Biochemist: The target is a bacterial Bro-N domain-containing protein: MNALKIFNHATFGNVRAVDRGGQPWFVAKDVCDCLDIRTNDAANSLDEDEKGYESIVSLGGAQQTLIISEPGLYSLILRSRKPDAKAFKRWLVHEVPRPEAGSAGPTAGRRCRSPCLQELDG

The starting minibinder is: MSEREKELEEFKKALQENLEEGEKLVEEKLKNAKSDEEKRSLIVMYRIMQLIGALMYLKAKIKGISSEKKKSFAESFKEQLKKEFQ

The predicted pose of the binder on its target:
Amino acid sequence: MNALKIFNHATFGNVRAVDRGGQPWFVAKDVCDCLDIRTNDAANSLDEDEKGYESIVSLGGAQQTLIISEPGLYSLILRSRKPDAKAFKRWLVHEVPRPEAGSAGPTAGRRCRSPCLQELDG
Amino acid sequence: MSEREKELEEFKKALQENLEEGEKLVEEKLKNAKSDEEKRSLIVMYRIMQLIGALMYLKAKIKGISSEKKKSFAESFKEQLKKEFQ
């Protein structure tokens, strides 16, 4: 089934993510800690289809944990209103070939070249 | 550009380079994937890594993470990409 993936770094923190219905979802608290916003404020600002609950096992047992969809994540990032964040986000989330479309879609010229920001200076 | 802005730009570039290398690994795994379920799992996992990279960049920018911690994270991020897709 969908394994909880944890990216953990001793001093940088962790981000918990899950594949839910073929889509990435993230534990809201982890996202909010990264963006330095309150989880309740984030939840209140998101549409119902951008948030949900996933049962996450902890020391106290399984608990319903708020999760955020990928569109929800973008909504929160765009609220930062920082130009660098938007440029970085757009760069990081450009499309990956779709499995139903035979991965080979119009992506041949979309493979990121090596360190692209140095090329942008030219 | 301030010293802080230069360090953030270096961090962003390191994360982007890691993701570009990871994308090549994912493409190779997709060619060898035996089912649509496996392909979708690979695509979702790579998307997760892309979004984690974006979040960590933003965290570093918002919270002023030291250059040493940013470098340590970039290395861990690279290793995780290899672990997932190599």
């Amino acid at each position: 089934m969908n394994a909880l993936k944890i990216f953990n770094h001793a001093t940088f923190g962790n981000v918990r993510a899950v594949d839910r219905g073929g889509q990435p979802w993230f534990v809201a608290k982890d996202v909010c800690d990264c963006l330095d916003i309150r989880t309740n404020d984030a939840a209140n600002s998101l549409d119902e289809d951008e948030k949900g609950y996933e049962s996450i096992v902890s020391l106290g047992g399984a608990q319903q944990t708020l999760i955020i969809s990928e569109p929800g994540l973008y909504s929160l990032i765009l609220r930062s209103r920082k130009p660098d964040a938007k440029a970085f986000k757009r760069w990081l989330v450009h499309e990956v070939p779709r499995p139903e479309a035979g991965s080979a879609g119009p992506t041949a010229g979309r493979r990121c070249r090596s360190p692209c920001l140095q090329e942008l200076d030219g | 550009m301030s010293e802080r802005e230069k360090e953030l730009e270096e961090f962003k570039k390191a994360l982007q380079e890691n993701l570009e290398e990871g994308e090549k690994l994912v493409e190779e795994k997709l060619k060898n994937a035996k089912s649509d379920e496996e392909k979708r799992s690979l695509i979702v996992m790579y998307r997760i890594m892309q979004l984690i990279g974006a979040l960590m960049y933003l965290k570093a920018k918002i919270k002023g993470i030291s250059s040493e911690k940013k470098k340590s994270f970039a290395e861990s991020f690279k290793e995780q990409l290899k672990k997932e897709f190599q």

All structures and outcomes here are computed predictions, untested by experiment.

What does E23→N/K61→R/F77→W do to the binder?

Structural biologist: Originally, E23 grazes target R111 and C112, K61 forms a salt bridge with target D84, and F77 rests on target F7. The variant ranks about the same, so the starting design remains our reference. N23 reaches target P97 and P99 as the binder shifts, while R61 and W77 keep their partners, probably because charge and aromatic character are preserved.

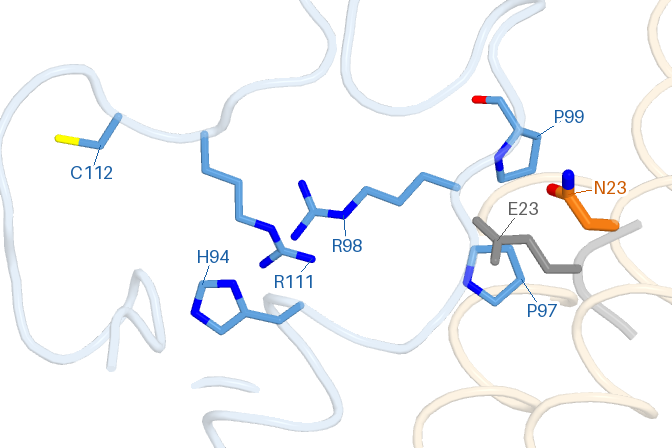
E23→N near target P97, P99, R111 and C112, with the old side chain gray, the new one orange and target residues blue. Only one of the repeated predictions is pictured each time, with dashes for its possible hydrogen bonds; the text goes by what most predictions agree on, which may be fewer bonds.

Biochemist: What about A54→Y/I62→V?

Structural biologist: Both sit on helix 2, A54 against target F88 and L92, I62 against target L35. Predicted affinity decreases sharply. The binder shifts and neither replacement holds a contact. Tyrosine may be too bulky for the space alanine occupies, though the shorter valine could contribute.

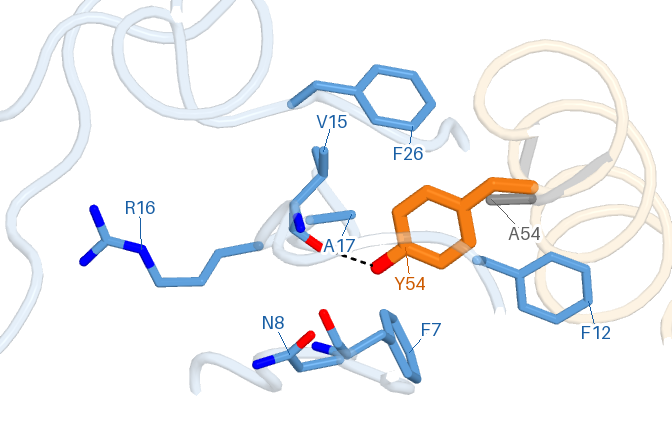
A54→Y, with the old binder overlaid on the new pose, near target F7, F12 and F26.

Biochemist: And L51→V/Y57→S?

Structural biologist: L51 nestles among target F26, E70, L73 and Y74, and Y57 leans on target F88. This variant ranks far lower. V51 retains only target F26 and L73, and S57 has no steady partner. The smaller side chains probably leave hydrophobic surface poorly covered.

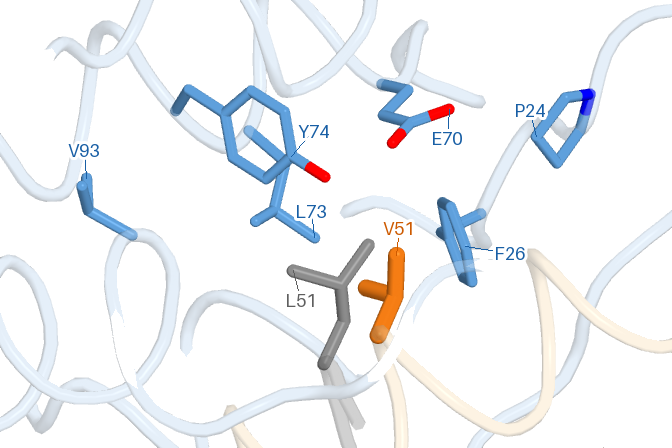
L51→V among target F26, E70, L73 and Y74.

Biochemist: How does I48→A/I52→T/M56→G fare?

Structural biologist: I48 touches target A17, P24 and F26, I52 meets target F7 and V15, and M56 covers target F12. The calculation disfavors the variant. T52 adds a hydrogen bond to target H9, but A48 moves to target F7 and G56 hardly reaches anything. The polar gain apparently cannot repay the lost nonpolar bulk.

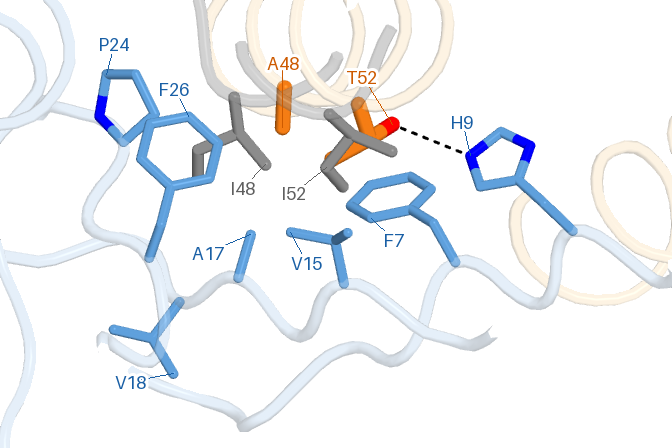
I52→T and I48→A beside target F7, H9, V15 and F26.

Biochemist: What happens with Q16→L/L51→F/Q80→R?

Structural biologist: Q16 on helix 1 touches target W91, L51 occupies the pocket by target F26, and Q80 on helix 3 touches target F7. Predicted affinity decreases. The binder docks differently, with L16 on target F7 and R80 on target F88 and W91. Phenylalanine may overfill the pocket, but the rearrangement obscures individual effects.

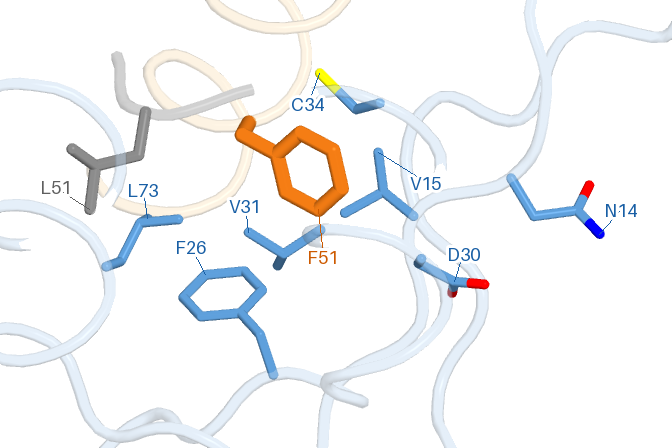
L51→F with target V15, F26, V31, C34 and L73.

Biochemist: And E23→R/A54→G/I62→R?

Structural biologist: E23 has only glancing contacts, A54 meets target F88 and L92, and I62 meets target L35. The variant ranks higher and becomes the reference. R23 lies along target P97, R98 and P99, while G54 makes little contact. R62 hydrogen-bonds to the backbone of target L35 and pairs with target D84, despite the nearby positive charge of target R81. The shifted pose also pairs binder K12 with target E95. Arginine's reach plausibly helps, although no change is isolated.

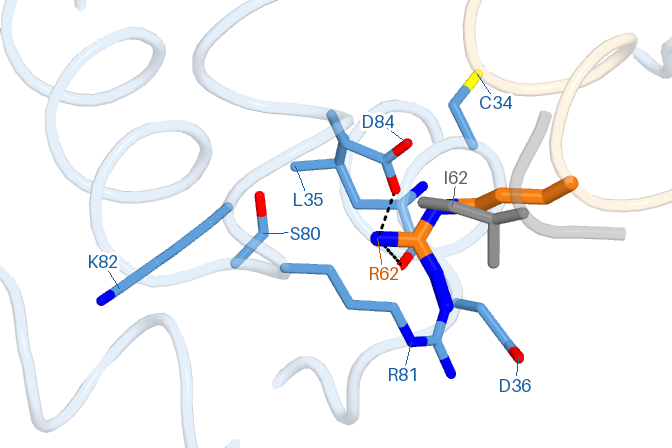
I62→R near target L35, R81 and D84.

Biochemist: From there, what does K39→N/L51→I/K69→T do?

Structural biologist: K39 has no steady partner, L51's pocket now includes target P24, F88 and L92, and K69 touches target T11. Predicted affinity is essentially unchanged, and the reference stays. N39 remains unengaged, T69 touches target T11 and F12, and I51 keeps target F26, E70 and L73. Isoleucine matches leucine's size, which may explain the tolerance.

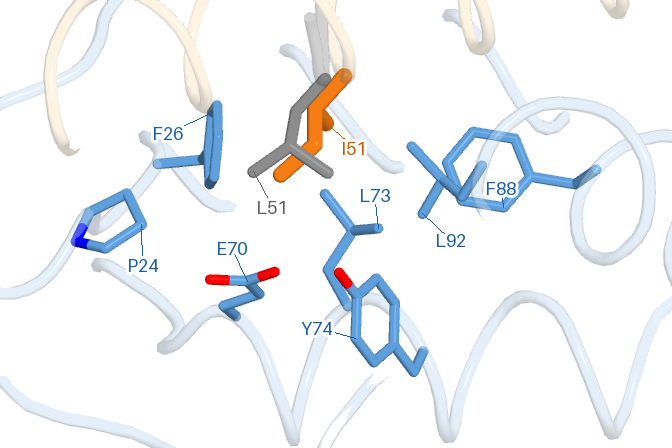
L51→I surrounded by target F26, E70, L73 and F88.

Biochemist: How about V44→I/G53→M/Q80→V?

Structural biologist: V44 sits against target D19, G22 and P24, G53 brushes target W91, and Q80 contacts target F7. The calculation strongly disfavors this combination. I44 keeps the same partners and M53 reaches target W91, but V80 disengages and binder K61 loses its salt bridge. Crowding is possible, though the contacts don't clearly explain so large a drop.

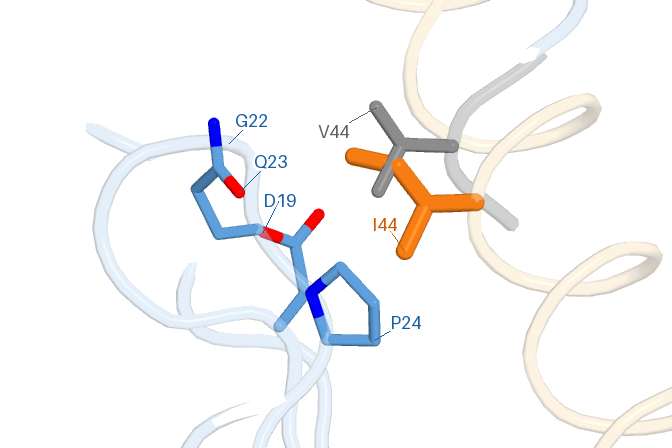
V44→I against target D19, G22, Q23 and P24.

Biochemist: What comes of Q16→L/I43→L?

Structural biologist: Q16 touches target W91 and E95, hydrogen-bonding to the latter's backbone, while I43 lacks a steady contact. Predicted affinity increases, making this the new reference. L16 lies against target W91, E95 and V96, and L43 reaches target P99 and G102. Added nonpolar packing probably outweighs the lost hydrogen bond. The earlier setback involving Q16→L may therefore reflect its companion changes.

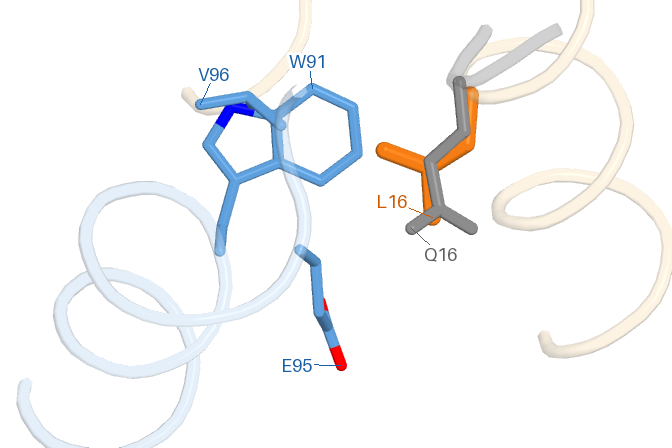
Q16→L beside target W91, E95 and V96.

Biochemist: And I48→V/K61→Q/K63→I?

Structural biologist: I48 rests on target A17 and P24, K61 pairs with target D84, and K63 skims target D36. The variant ranks much lower. The binder adopts another pose, with V48 on target F88 and neither Q61 nor I63 engaged. Losing both packing and a charge pair may undermine the previous arrangement.

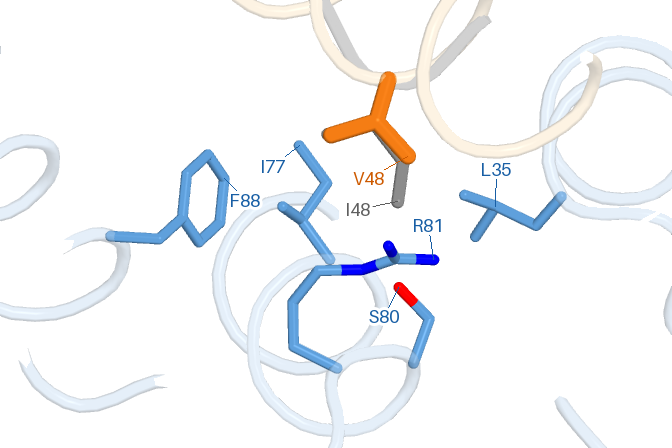
I48→V, with the old binder overlaid on the new pose, near target L35, I77 and F88.

Biochemist: What about L15→F/L43→M/R62→K?

Structural biologist: L15 touches target W91, and L43 touches target P99 and G102. R62 now engages the target's C34 backbone, L35 and D36. There is a large decrease in predicted affinity. M43 still reaches target P99, but F15 loses contact and K62 only skims the surface. Lysine keeps the charge, yet probably cannot reproduce arginine's reach and hydrogen bonding.

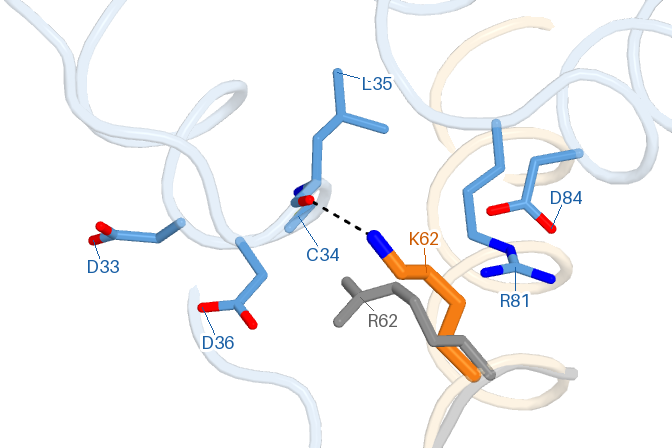
R62→K near target C34, L35, D36 and D84.

Biochemist: How does L16→D/K59→P compare?

Structural biologist: L16 covers target W91, E95 and V96, while K59 lies on target F12 and hydrogen-bonds to its backbone. This pair ranks far below the reference. D16 hydrogen-bonds to target W91 but brings a negative charge beside target E95. P59 touches target C34 and loses the backbone bond. Charge repulsion and proline's disruption of helix 2 are both plausible causes.

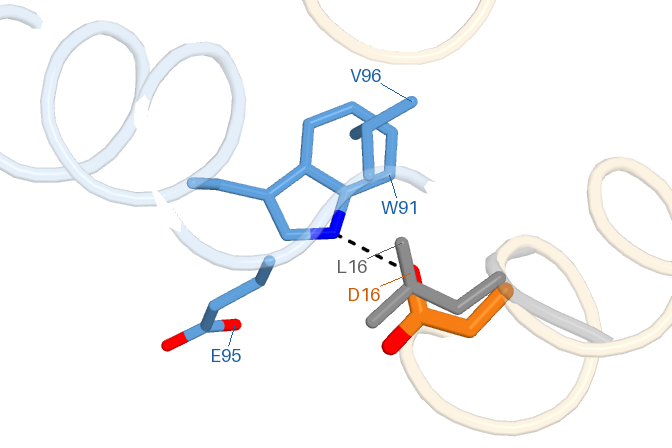
L16→D with target W91, E95 and V96.

Biochemist: And L16→F/K61→F?

Structural biologist: L16 starts on that same patch, and K61 in its salt bridge with target D84. Predicted affinity decreases. F16 contacts target E95 and P97, leaving W91 and V96, while F61 trades the salt bridge for target P83 and A87. The rigid rings seem to offer poorer substitutes for the contacts they displace.

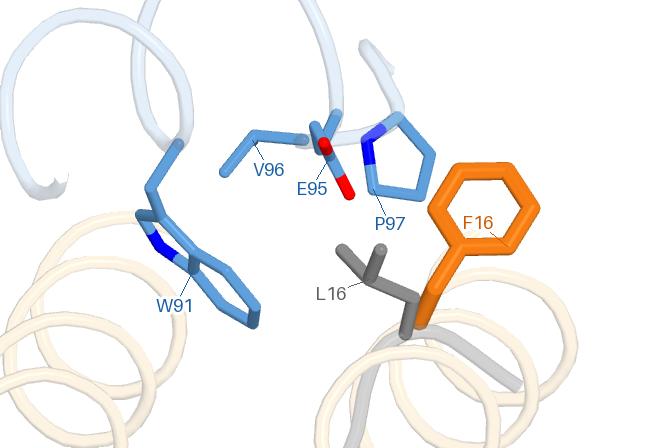
L16→F near target W91, E95, V96 and P97.

Biochemist: What does L43→I/K69→E/E84→D do?

Structural biologist: L43 meets target P99 and G102, K69 touches target T11, and E84 pairs with target K5. The ranking hardly moves, so the reference stands. I43 disengages, E69 hydrogen-bonds to target T11, and binder D84 keeps the salt bridge. This hints that L16 matters more than L43 in their joint gain, although compensation is possible.

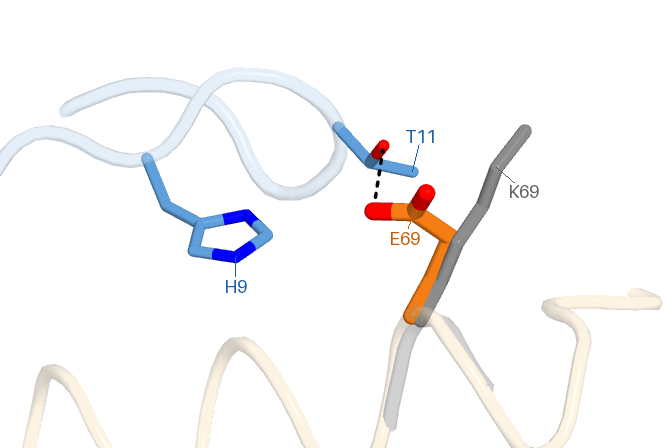
K69→E beside target H9 and T11.

Biochemist: How about V44→T/F77→L?

Structural biologist: V44 contacts target D19, G22 and P24, and F77 rests on target F7. The variant is heavily disfavored by the calculation. The binder relocates, putting T44 on target L35 and D36, and L77 on target W91. Adding a hydroxyl at a snug site and removing an aromatic partner could each unsettle the pose.

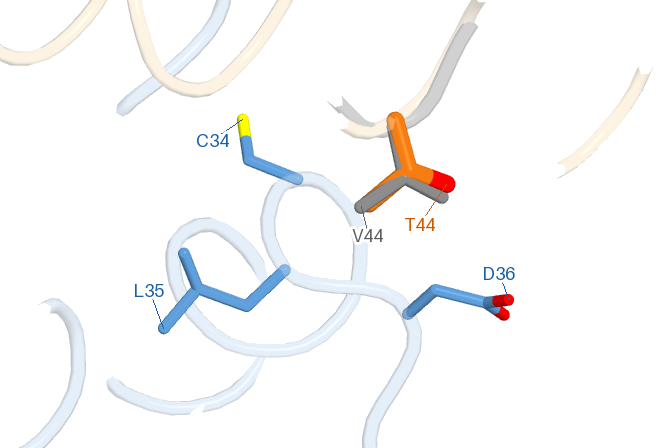
V44→T, with the old binder overlaid on the new pose, near target C34, L35 and D36.

Biochemist: And L58→M/R62→Y?

Structural biologist: L58 lies against target D84 and F88, while R62 bonds to the target's C34 backbone and pairs with its D36. Predicted affinity decreases steeply. In a different pose, M58 meets target F7, A17, P24 and F26, and Y62 has no steady partner. Losing arginine's polar anchoring is a likely contributor, consistent with the lysine variant.

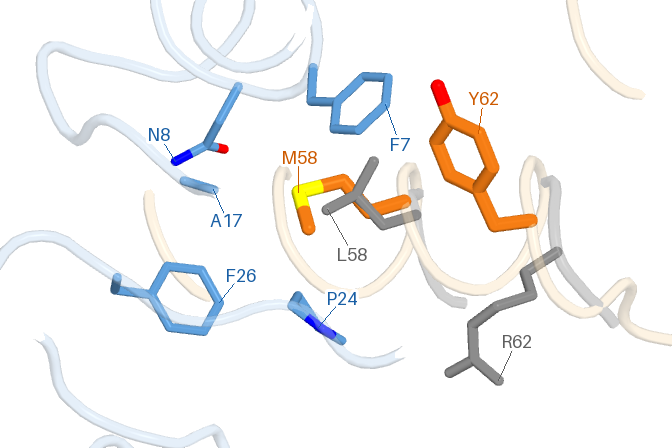
L58→M and R62→Y, with the old binder overlaid on the new pose, alongside target F7, A17, P24 and F26.

Biochemist: Which design ranks highest overall?

Structural biologist: The one carrying Q16→L/E23→R/I43→L/A54→G/I62→R, which ranks far above the start and has a confidently predicted interface: MSEREKELEEFKKALLENLEEGRKLVEEKLKNAKSDEEKRSLLVMYRIMQLIGGLMYLKAKRKGISSEKKKSFAESFKEQLKKEFQ

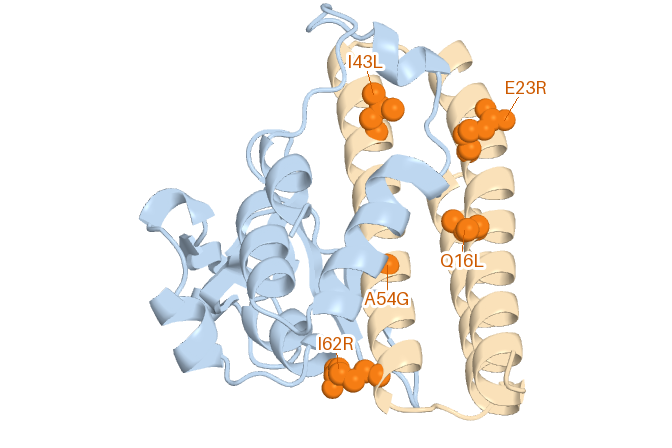
The final complex, with the target pale blue, the binder pale orange and side chains that differ from the start as orange spheres.

Biochemist: What does this target want from a binder?

Structural biologist: The predictions favor a closely fitted hydrophobic face on helix 2: V44 and I48 near target P24, a leucine-sized residue at 51 against target F26 and L73, and a small residue at 54. Positive side chains flank it, with K59 at the backbone of target F12, K61 at target D84, and R62 around target C34 to D36.

On helix 1, they favor leucines at 15 and 16 against target W91, and arginine at 23 along target P97 to P99. On helix 3, aromatic residues at 73 and 77 cover target F7, and an acid at 84 pairs with target K5.

Binder positions 39, 43 and 69 appear tolerant. The calculation disfavors variants that shrink the hydrophobic core, add bulk at 53 or 54, replace R62, neutralize 61, put an acid at 16 or place proline in helix 2. Since the changes come in groups, each single-position preference remains an inference.